Client: Which surface does this 85-residue minibinder cover on 6,7-dimethyl-8-ribityllumazine synthase from Planctomycetia?

The target is: MKTEINGTQGPIPEGNIAIVVSRYNESITGQLLQGARETLLAAGIAEEDIQVIWVSGAWELPLPTSYAARRKETLAVITLGAVIKGETTHDEHINRSVCNALMDIGLATAKPILLGLLTCNTVDQAIQRAGGNMGNKGSECAEAALEMIRVVEEMQDQGTPKVGFHR

The starting binder is: HLETFAKAAAQLAASNPIAADAVDLVEDNIDEALALDSPEETEAFKTRLADRAVEKYGEDDRKYIELTLGVLLEQLENDKRRQQQ

Structure prediction before any mutation:
Amino acid sequence: MKTEINGTQGPIPEGNIAIVVSRYNESITGQLLQGARETLLAAGIAEEDIQVIWVSGAWELPLPTSYAARRKETLAVITLGAVIKGETTHDEHINRSVCNALMDIGLATAKPILLGLLTCNTVDQAIQRAGGNMGNKGSECAEAALEMIRVVEEMQDQGTPKVGFHR
Amino acid sequence: HLETFAKAAAQLAASNPIAADAVDLVEDNIDEALALDSPEETEAFKTRLADRAVEKYGEDDRKYIELTLGVLLEQLENDKRRQQQ
Repeated sequence: MKTEINGTQGPIPEGNIAIVVSRYNESITGQLLQGARETLLAAGIAEEDIQVIWVSGAWELPLPTSYAARRKETLAVITLGAVIKGETTHDEHINRSVCNALMDIGLATAKPILLGLLTCNTVDQAIQRAGGNMGNKGSECAEAALEMIRVVEEMQDQGTPKVGFHR
Repeated sequence: HLETFAKAAAQLAASNPIAADAVDLVEDNIDEALALDSPEETEAFKTRLADRAVEKYGEDDRKYIELTLGVLLEQLENDKRRQQQ
């Protein structure tokens, strides 16, 4: 038995990865999506194993995530959104509720749910995290998804023999 | 009148010189920007403005420039839709 589980290397099992992406601030979230897709493809995930689900805003991220995560073939769900803080606190309440729901879905389904919801004070801060000088949060979420898929796979396999394809 | 565009433009103009120049490019061409009537026209306009900014700042900044222009045009489109309601 391994005494250390490290998901940064190794194969990805067969299955699908869902990306649930909000159209609110689509110029930004489209770049997050592009970063996530490119990262998955570069890691060898086939294009037909990536499902993209568009929703209207951050509030709608949890429900399709729950549907996707409950499917047996789903390895992980990446969620992408961008909310620029306004003068009221409504956006903060919505963001907190969405994050809590996504965490609950991951724990309930035992599958990685990646949080790629940008919550920024200014539009420039969001741009910088969507492929500007501070990287791409969508790419980071995809890298984390691959890492967590490997971690979950290894934890599920401890003490349980795998059934090989050619048996 | 163009409230969401003006707010985004002010934030971007204050953030760095490249973003400020992108704001200036859109404002200097605001009549054309307001007349955009399709995704194709919007993309062509964005690319043309990005090409001008890249001449000053170089290809390494093209992605940031294009994203900044895209955000500005999206806010302008939001303002246009609000006025049509």

Consultant: It covers two helical stretches and their adjoining loops, around target Asn25 to Gln31 and Thr122 to Ala130. From the binder's first helix, Gln11, Leu12 and Ser15 meet target Thr122, Val123 and Asp124. From its fourth, Tyr64, Leu67 and Val71 surround target Ile127, while Gly70 and Glu74 hydrogen-bond to target Ser27. All structures and outcomes here are computed predictions, not measurements.

Client: Does the binder mutation Phe45→Val tend to improve or spoil binding?

Consultant: It is predicted to do neither. Neither side chain keeps contact with the target from this spot in the third helix. Binder Val71 loses its contact with target Val123, and the start remains the incumbent, our best design so far.

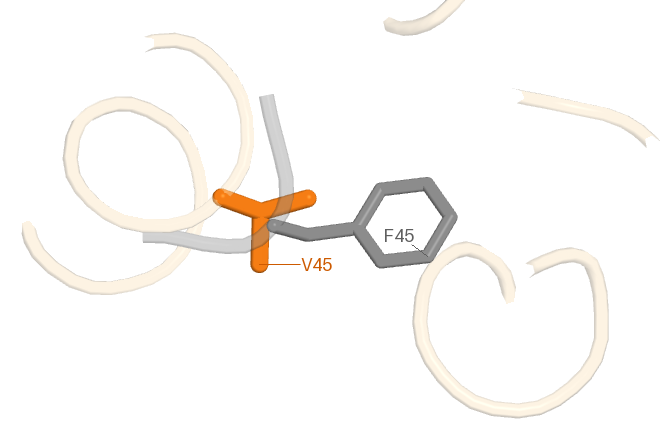
Phe45→Val is shown with no target residue near enough to draw; close-ups use gray for old side chains, orange for new and blue for target residues. These views use one predicted model apiece and draw its polar contacts as dashes; the discussion ignores those that don't recur across predictions.

Client: Would Leu67→Ile bind better or worse than the incumbent?

Consultant: Better, by prediction, and it becomes the incumbent. Isoleucine still rests against target Gln31 and Ile127 but exchanges Ala130 for Gly131. Binder Tyr64 gains packing against target Gly132, and binder Glu74 against target Ser27, although binder Gln11 and Val71 let go of target Thr122 and Val123, respectively. Branching nearer the backbone may seat the helix more snugly.

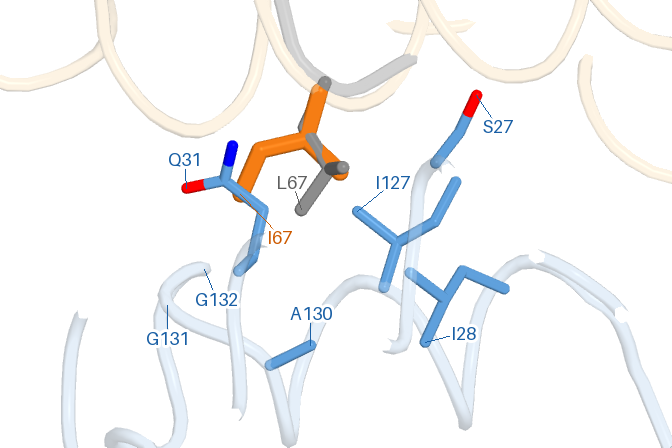
Leu67→Ile is shown with target Gln31, Ile127, Ala130 and Gly131.

Client: Should I prioritize Glu3→Pro + Thr4→Gly + Ser15→Ala?

Consultant: Yes, predicted binding rises, and all three carry forward. Only position 15 touches the target, lying against its Asp124 before and after. Binder Gln11 and Val71 recover their lost contacts. Alanine may help by favoring the helix, but its contribution isn't isolated.

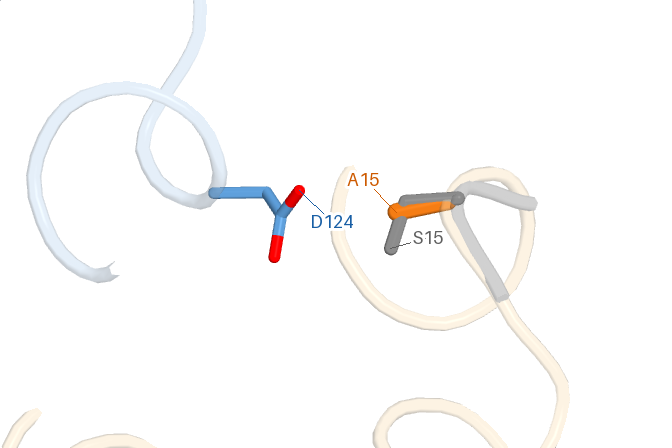
Ser15→Ala is shown beside target Asp124.

Client: How would you classify the effect of Ala15→Tyr on binding?

Consultant: Greatly decreased, in the prediction. Alanine fits against target Asp124, whereas the tyrosine candidate cannot be placed reliably on the target. I infer that there is too little room for a ring.

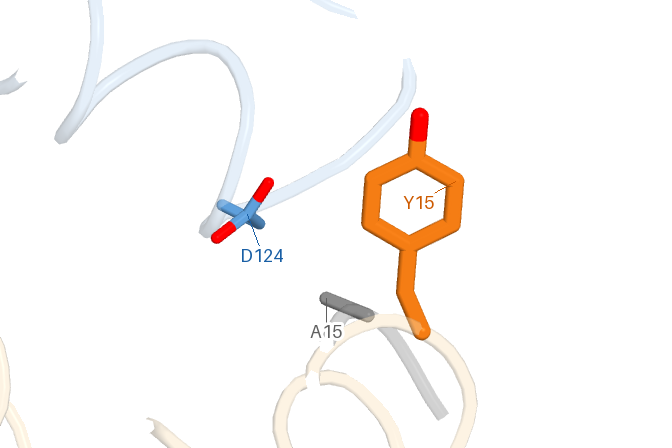
Ala15→Tyr is shown beside target Asp124.

Client: Does Lys7→Asn + Ile67→Tyr + Val71→Thr bind more tightly than the incumbent?

Consultant: No, modelled binding is far weaker, with no dependable arrangement of the complex. In the incumbent, Lys7 only grazes the target loop from Lys85 to Glu87, while Ile67 and Val71 together cover target Ile28, Val123 and Ile127. Adding bulk and polarity over that greasy patch could explain the loss, though no single mutation can be blamed.

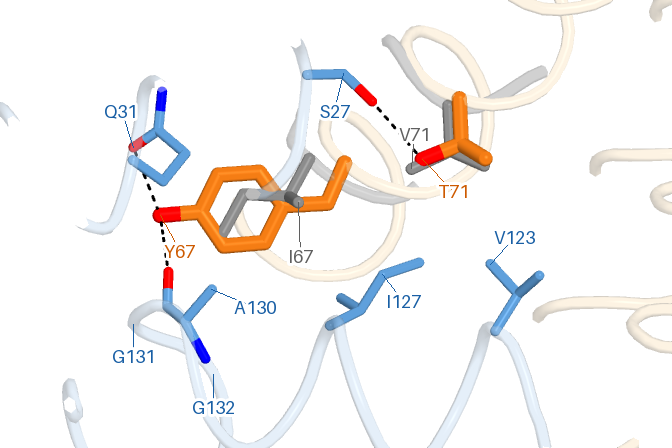
Ile67→Tyr + Val71→Thr is shown with target Gln31, Val123 and Ile127.

Client: In which direction does Gln83→Asn shift affinity?

Consultant: Neither; expected affinity is about the same. Both amides, near the binder's end, lack any lasting target contact, so the incumbent stays.

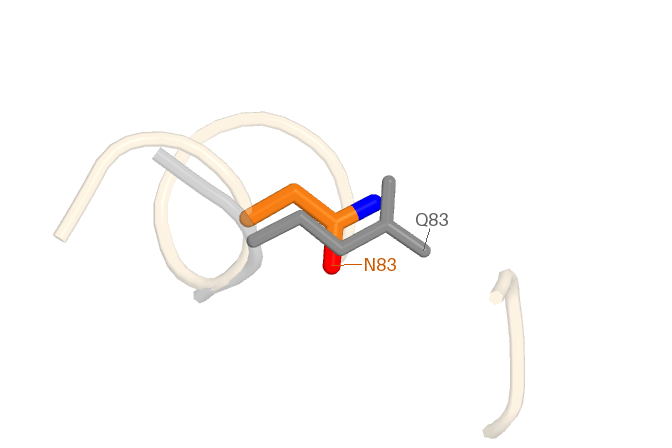
Gln83→Asn is shown with no target residue in range.

Client: Does Ala53→Leu tend to help or harm binding?

Consultant: The prediction suggests neither. This third-helix position stays off the interface, giving the larger hydrophobic side chain no target surface to cover. It isn't kept.

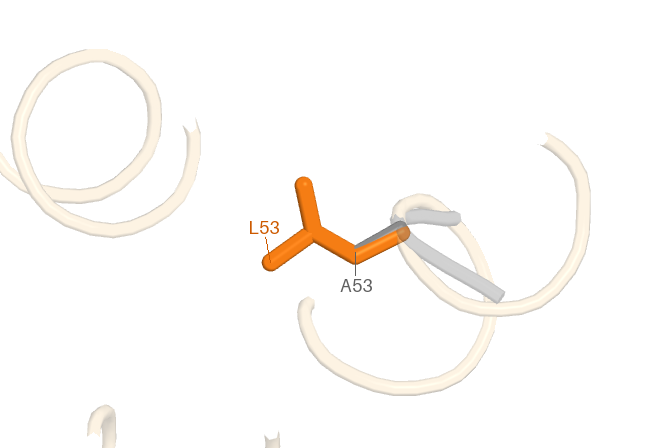
Ala53→Leu is shown with no target residue nearby.

Client: Would Gln11→Ala + Tyr64→Ser + Glu74→Ser bind better or worse?

Consultant: Far worse, as computed. Binder Gln11 packs against target Thr122 and Val123 and bonds to the latter's backbone; alanine merely brushes Val123. Binder Tyr64 hydrogen-bonds to target Asp124 and lies against Ile127 and Gln128; serine offers just a bond to Gln128. Binder Glu74 bonds to target Ser27 and the backbone of Glu26 and Ser27, at a helix start that suits a carboxylate; serine hardly reaches. A new bond from binder Asn16 to target Asp124 apparently cannot compensate, though the three losses can't be weighed separately.

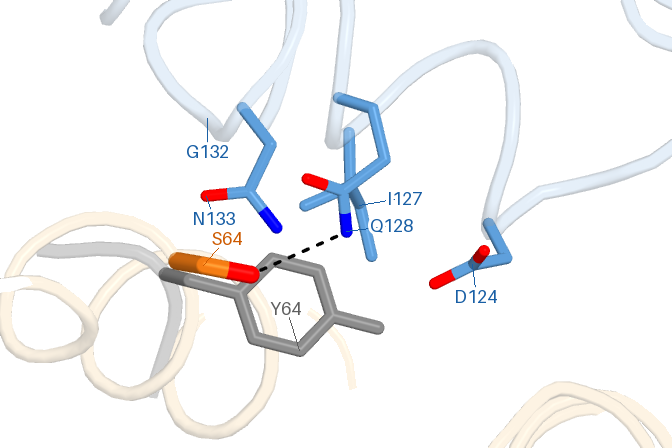
Tyr64→Ser is shown with target Asp124, Ile127 and Gln128.

Client: Does Ala44→Arg + Arg82→Ala + Gln83→Asn deserve priority?

Consultant: Not particularly; predicted binding is unchanged, as is the incumbent. None of these positions engages the target steadily, before or after. Binder Lys63 loses a hydrogen bond to target Gln31, which suggests that bond is dispensable.

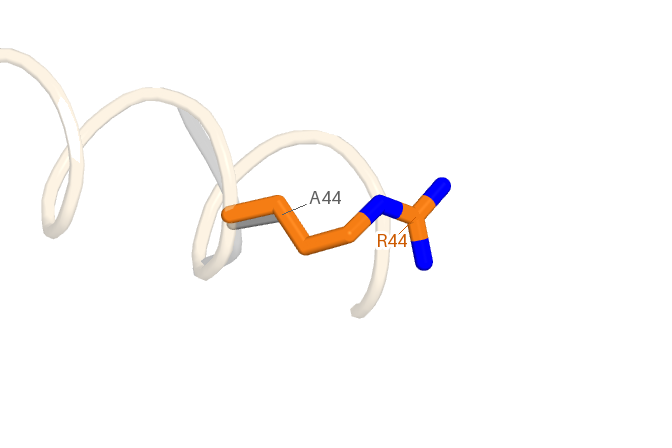
Ala44→Arg is shown with no target residue close enough to draw.

Client: Is binding increased, decreased or unchanged with Ala44→Arg alone?

Consultant: Unchanged, in the model. Like alanine, arginine finds no lasting target partner here, and it is set aside.

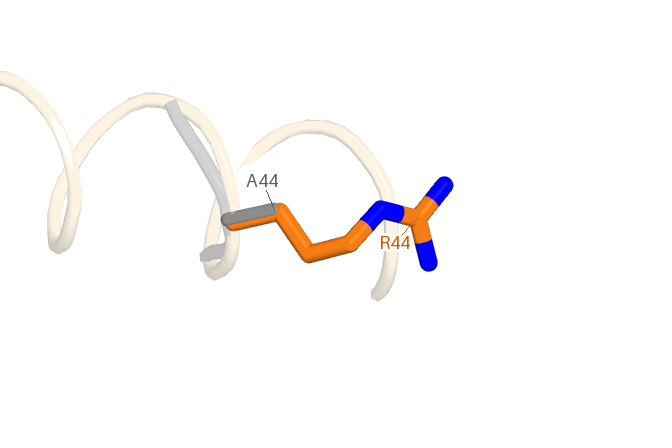
Ala44→Arg is shown without any neighboring target residue.

Client: Does Ile67→Met bind more tightly than the incumbent?

Consultant: No, predicted binding is far weaker. Methionine retains target Gln31, Ile127 and Gly131 and adds Ala130, while binder Lys63 loses its bond to target Gln31. Since that bond seems dispensable, the contacts don't explain so large a drop. A flexible, unbranched chain may hold the helix less precisely.

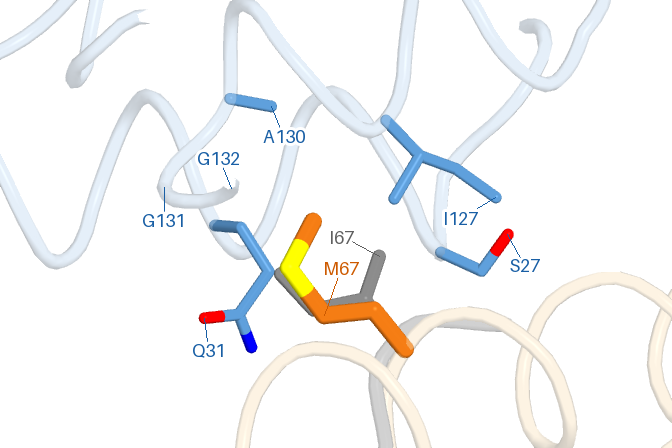
Ile67→Met is shown with target Gln31, Ile127, Ala130 and Gly131.

Client: Which way does Asp61→Asn + Gly70→Ala + Gln83→Asn move affinity?

Consultant: Upward, by prediction, making this candidate the incumbent. Binder position 61 gives up a faint touch with target Asn133, position 70 skims target Ser27 before and after, and position 83 stays clear. Binder Val71 loses target Val123, so the contacts don't account for the gain. Alanine might stiffen the helix, but only Gln83→Asn has a separate result, and that is neutral.

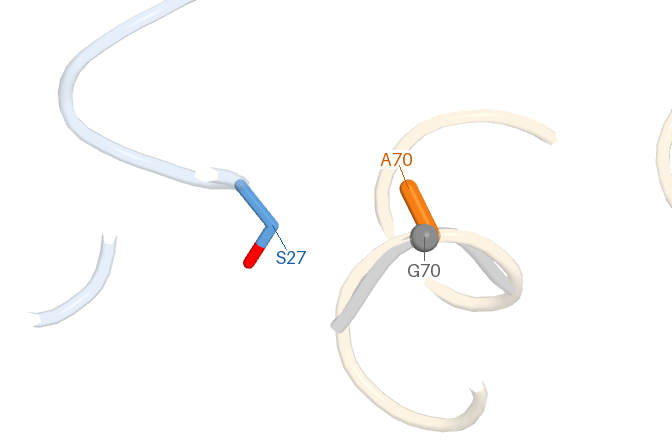
Gly70→Ala is shown beside target Ser27.

Client: Is Ala15→His likely to improve or spoil binding?

Consultant: It is expected to spoil it badly. Histidine loses alanine's contact with target Asp124; binder Gln11 also parts from target Thr122, and binder Glu74 from target Asn25. As with tyrosine, a ring may not fit, disturbing the wider interface.

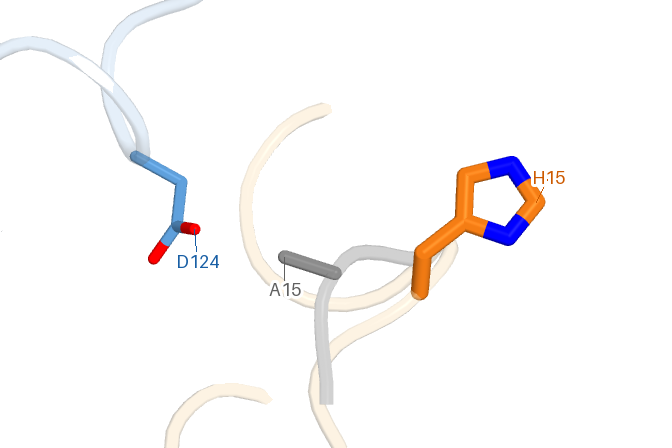
Ala15→His is shown beside target Asp124.

Client: Would Ala15→Leu + Lys63→Asn + Ile67→Met do better or worse than the incumbent?

Consultant: Far worse in predicted binding, with no trustworthy placement from which to read new contacts. It alters the residues facing target Asp124, Gln31 and Ile127 together. Methionine is damaging alone, and leucine may crowd position 15, but their shares are unknown.

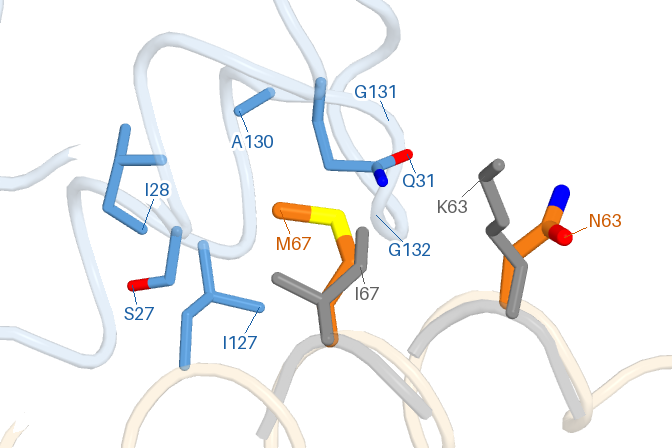
Lys63→Asn + Ile67→Met is shown with target Gln31, Ile127 and Gly131.

Client: Should Ile67→His be among the first binders I make?

Consultant: No, deprioritize it; computed binding falls steeply. Histidine keeps target Gln31 and Ile127, loses Gly131 and bonds to the backbone of Ser27, while binder Val71 regains target Val123. A polar ring probably suits this site too poorly for a hydrogen bond to repay the cost.

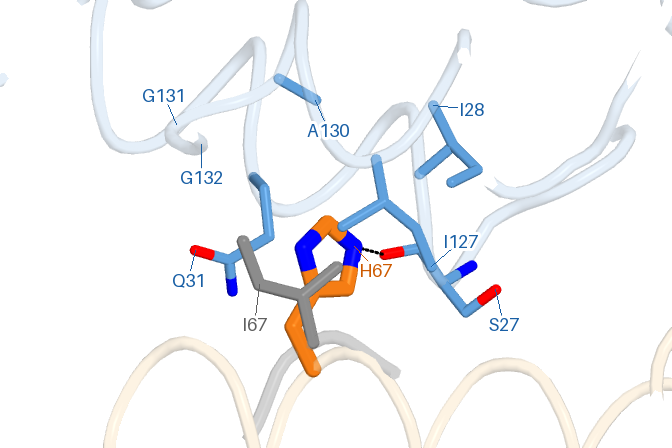
Ile67→His is shown with target Ser27, Gln31, Ile127 and Gly131.

Client: How would you classify Ala53→Leu on the present incumbent?

Consultant: Predicted binding is again unchanged. Neither residue holds a target contact, and alanine stays.

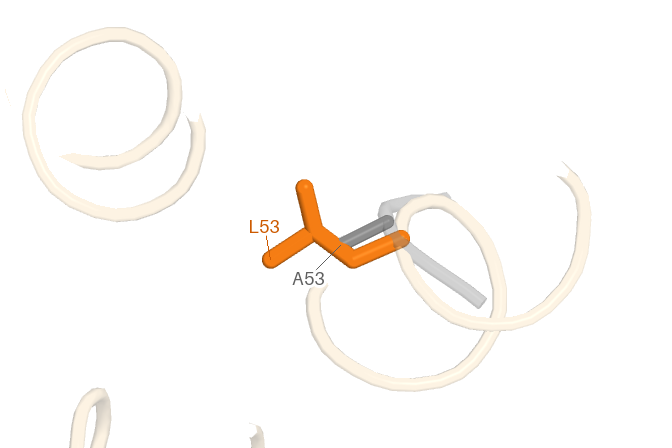
Ala53→Leu is shown with no target residue within drawing range.

Client: Does Asn16→Arg + Ile67→Leu + Val71→Met tighten binding?

Consultant: No, it is modelled as far weaker. Binder loop position 16 goes from grazing target Asp124 and Gln128 to forming a salt bridge with Asp124. However, leucine loses target Gly131, which binder Lys63 now touches, and methionine keeps target Ile28 but trades Ile127 for Val123. Binder Gln11 also stops packing against that valine. The rearranged packing plausibly outweighs the salt bridge.

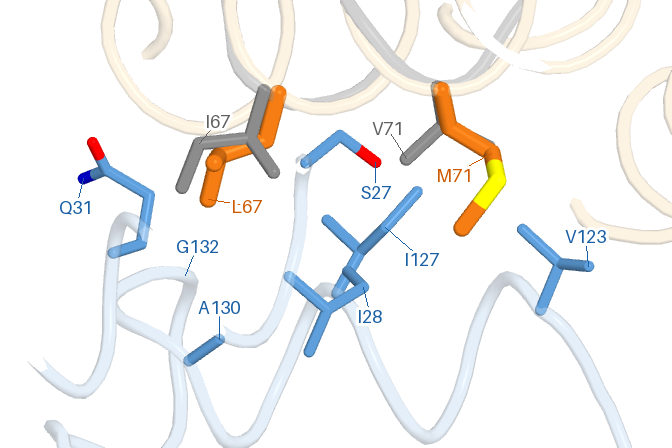
Ile67→Leu + Val71→Met is shown with target Ile28, Gln31, Val123 and Ile127.

Client: Where does Lys63→Asp + Ile67→Phe + Ala70→Gly send affinity?

Consultant: Sharply downward, by prediction. Aspartate drops lysine's bond to target Gln31, while glycine makes a backbone hydrogen bond to target Ser27. Phenylalanine keeps target Gln31 and Ile127 and reaches Ile28 and Ala130 instead of Gly131. Binder Gln11, Tyr64 and Val71 lose packing against target Val123, Gln128 and Ile28, respectively. The ring may prop its neighbors away, although the other mutations could contribute.

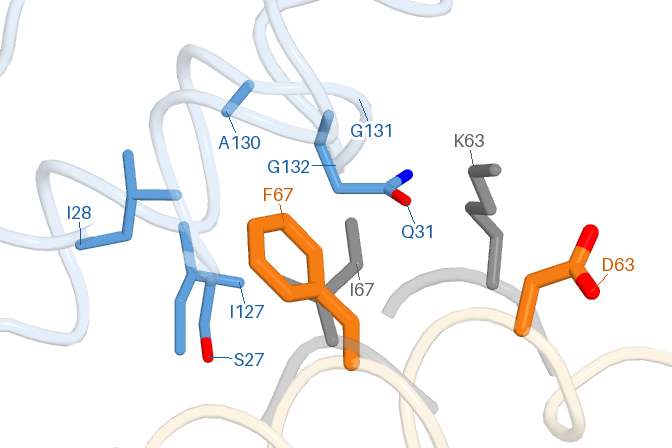
Lys63→Asp + Ile67→Phe is shown with target Ile28, Gln31, Ile127 and Ala130.

Client: Which design comes out best overall?

Consultant: The one carrying Glu3→Pro + Thr4→Gly + Ser15→Ala + Asp61→Asn + Leu67→Ile + Gly70→Ala + Gln83→Asn. It is predicted to bind far better than the start, with a confidently modelled interface.

Its sequence is: HLPGFAKAAAQLAAANPIAADAVDLVEDNIDEALALDSPEETEAFKTRLADRAVEKYGEDNRKYIEITLAVLLEQLENDKRRNQQ

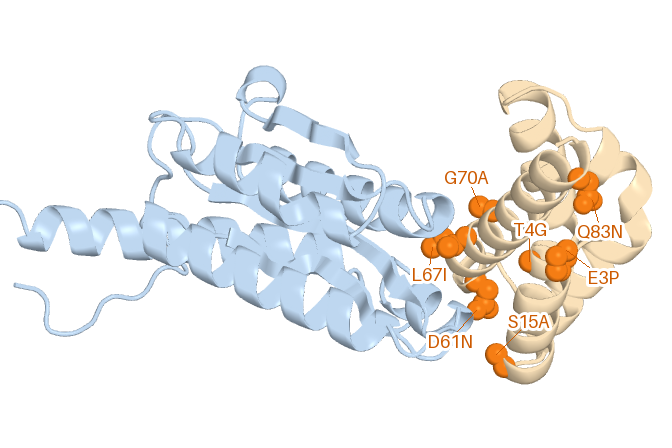
The final complex shows the target in pale blue and the binder in pale orange, with side chains that differ from the start as orange spheres.

Client: So what does this target want from a binder?

Consultant: The predictions favor compact, branched hydrophobic side chains over target Ile127: isoleucine at binder position 67, the only gain traced to one mutation, with Val71 beside it. They favor a small residue such as alanine at binder position 15, facing target Asp124, and accommodate alanine at 70. Around these, the best binder keeps Gln11 and Leu12 against target Val123, Tyr64 bonding to target Asp124, and Glu74 reaching the target backbone at Glu26 and Ser27.

They argue against rings at binder position 15, methionine or histidine at 67, probably larger aromatics there too, and shortening Gln11, Tyr64 and Glu74 together. Mutations at binder positions 44, 45, 53, 82 and 83 show little effect, and a new hydrogen bond or salt bridge appears to be a poor trade for close packing.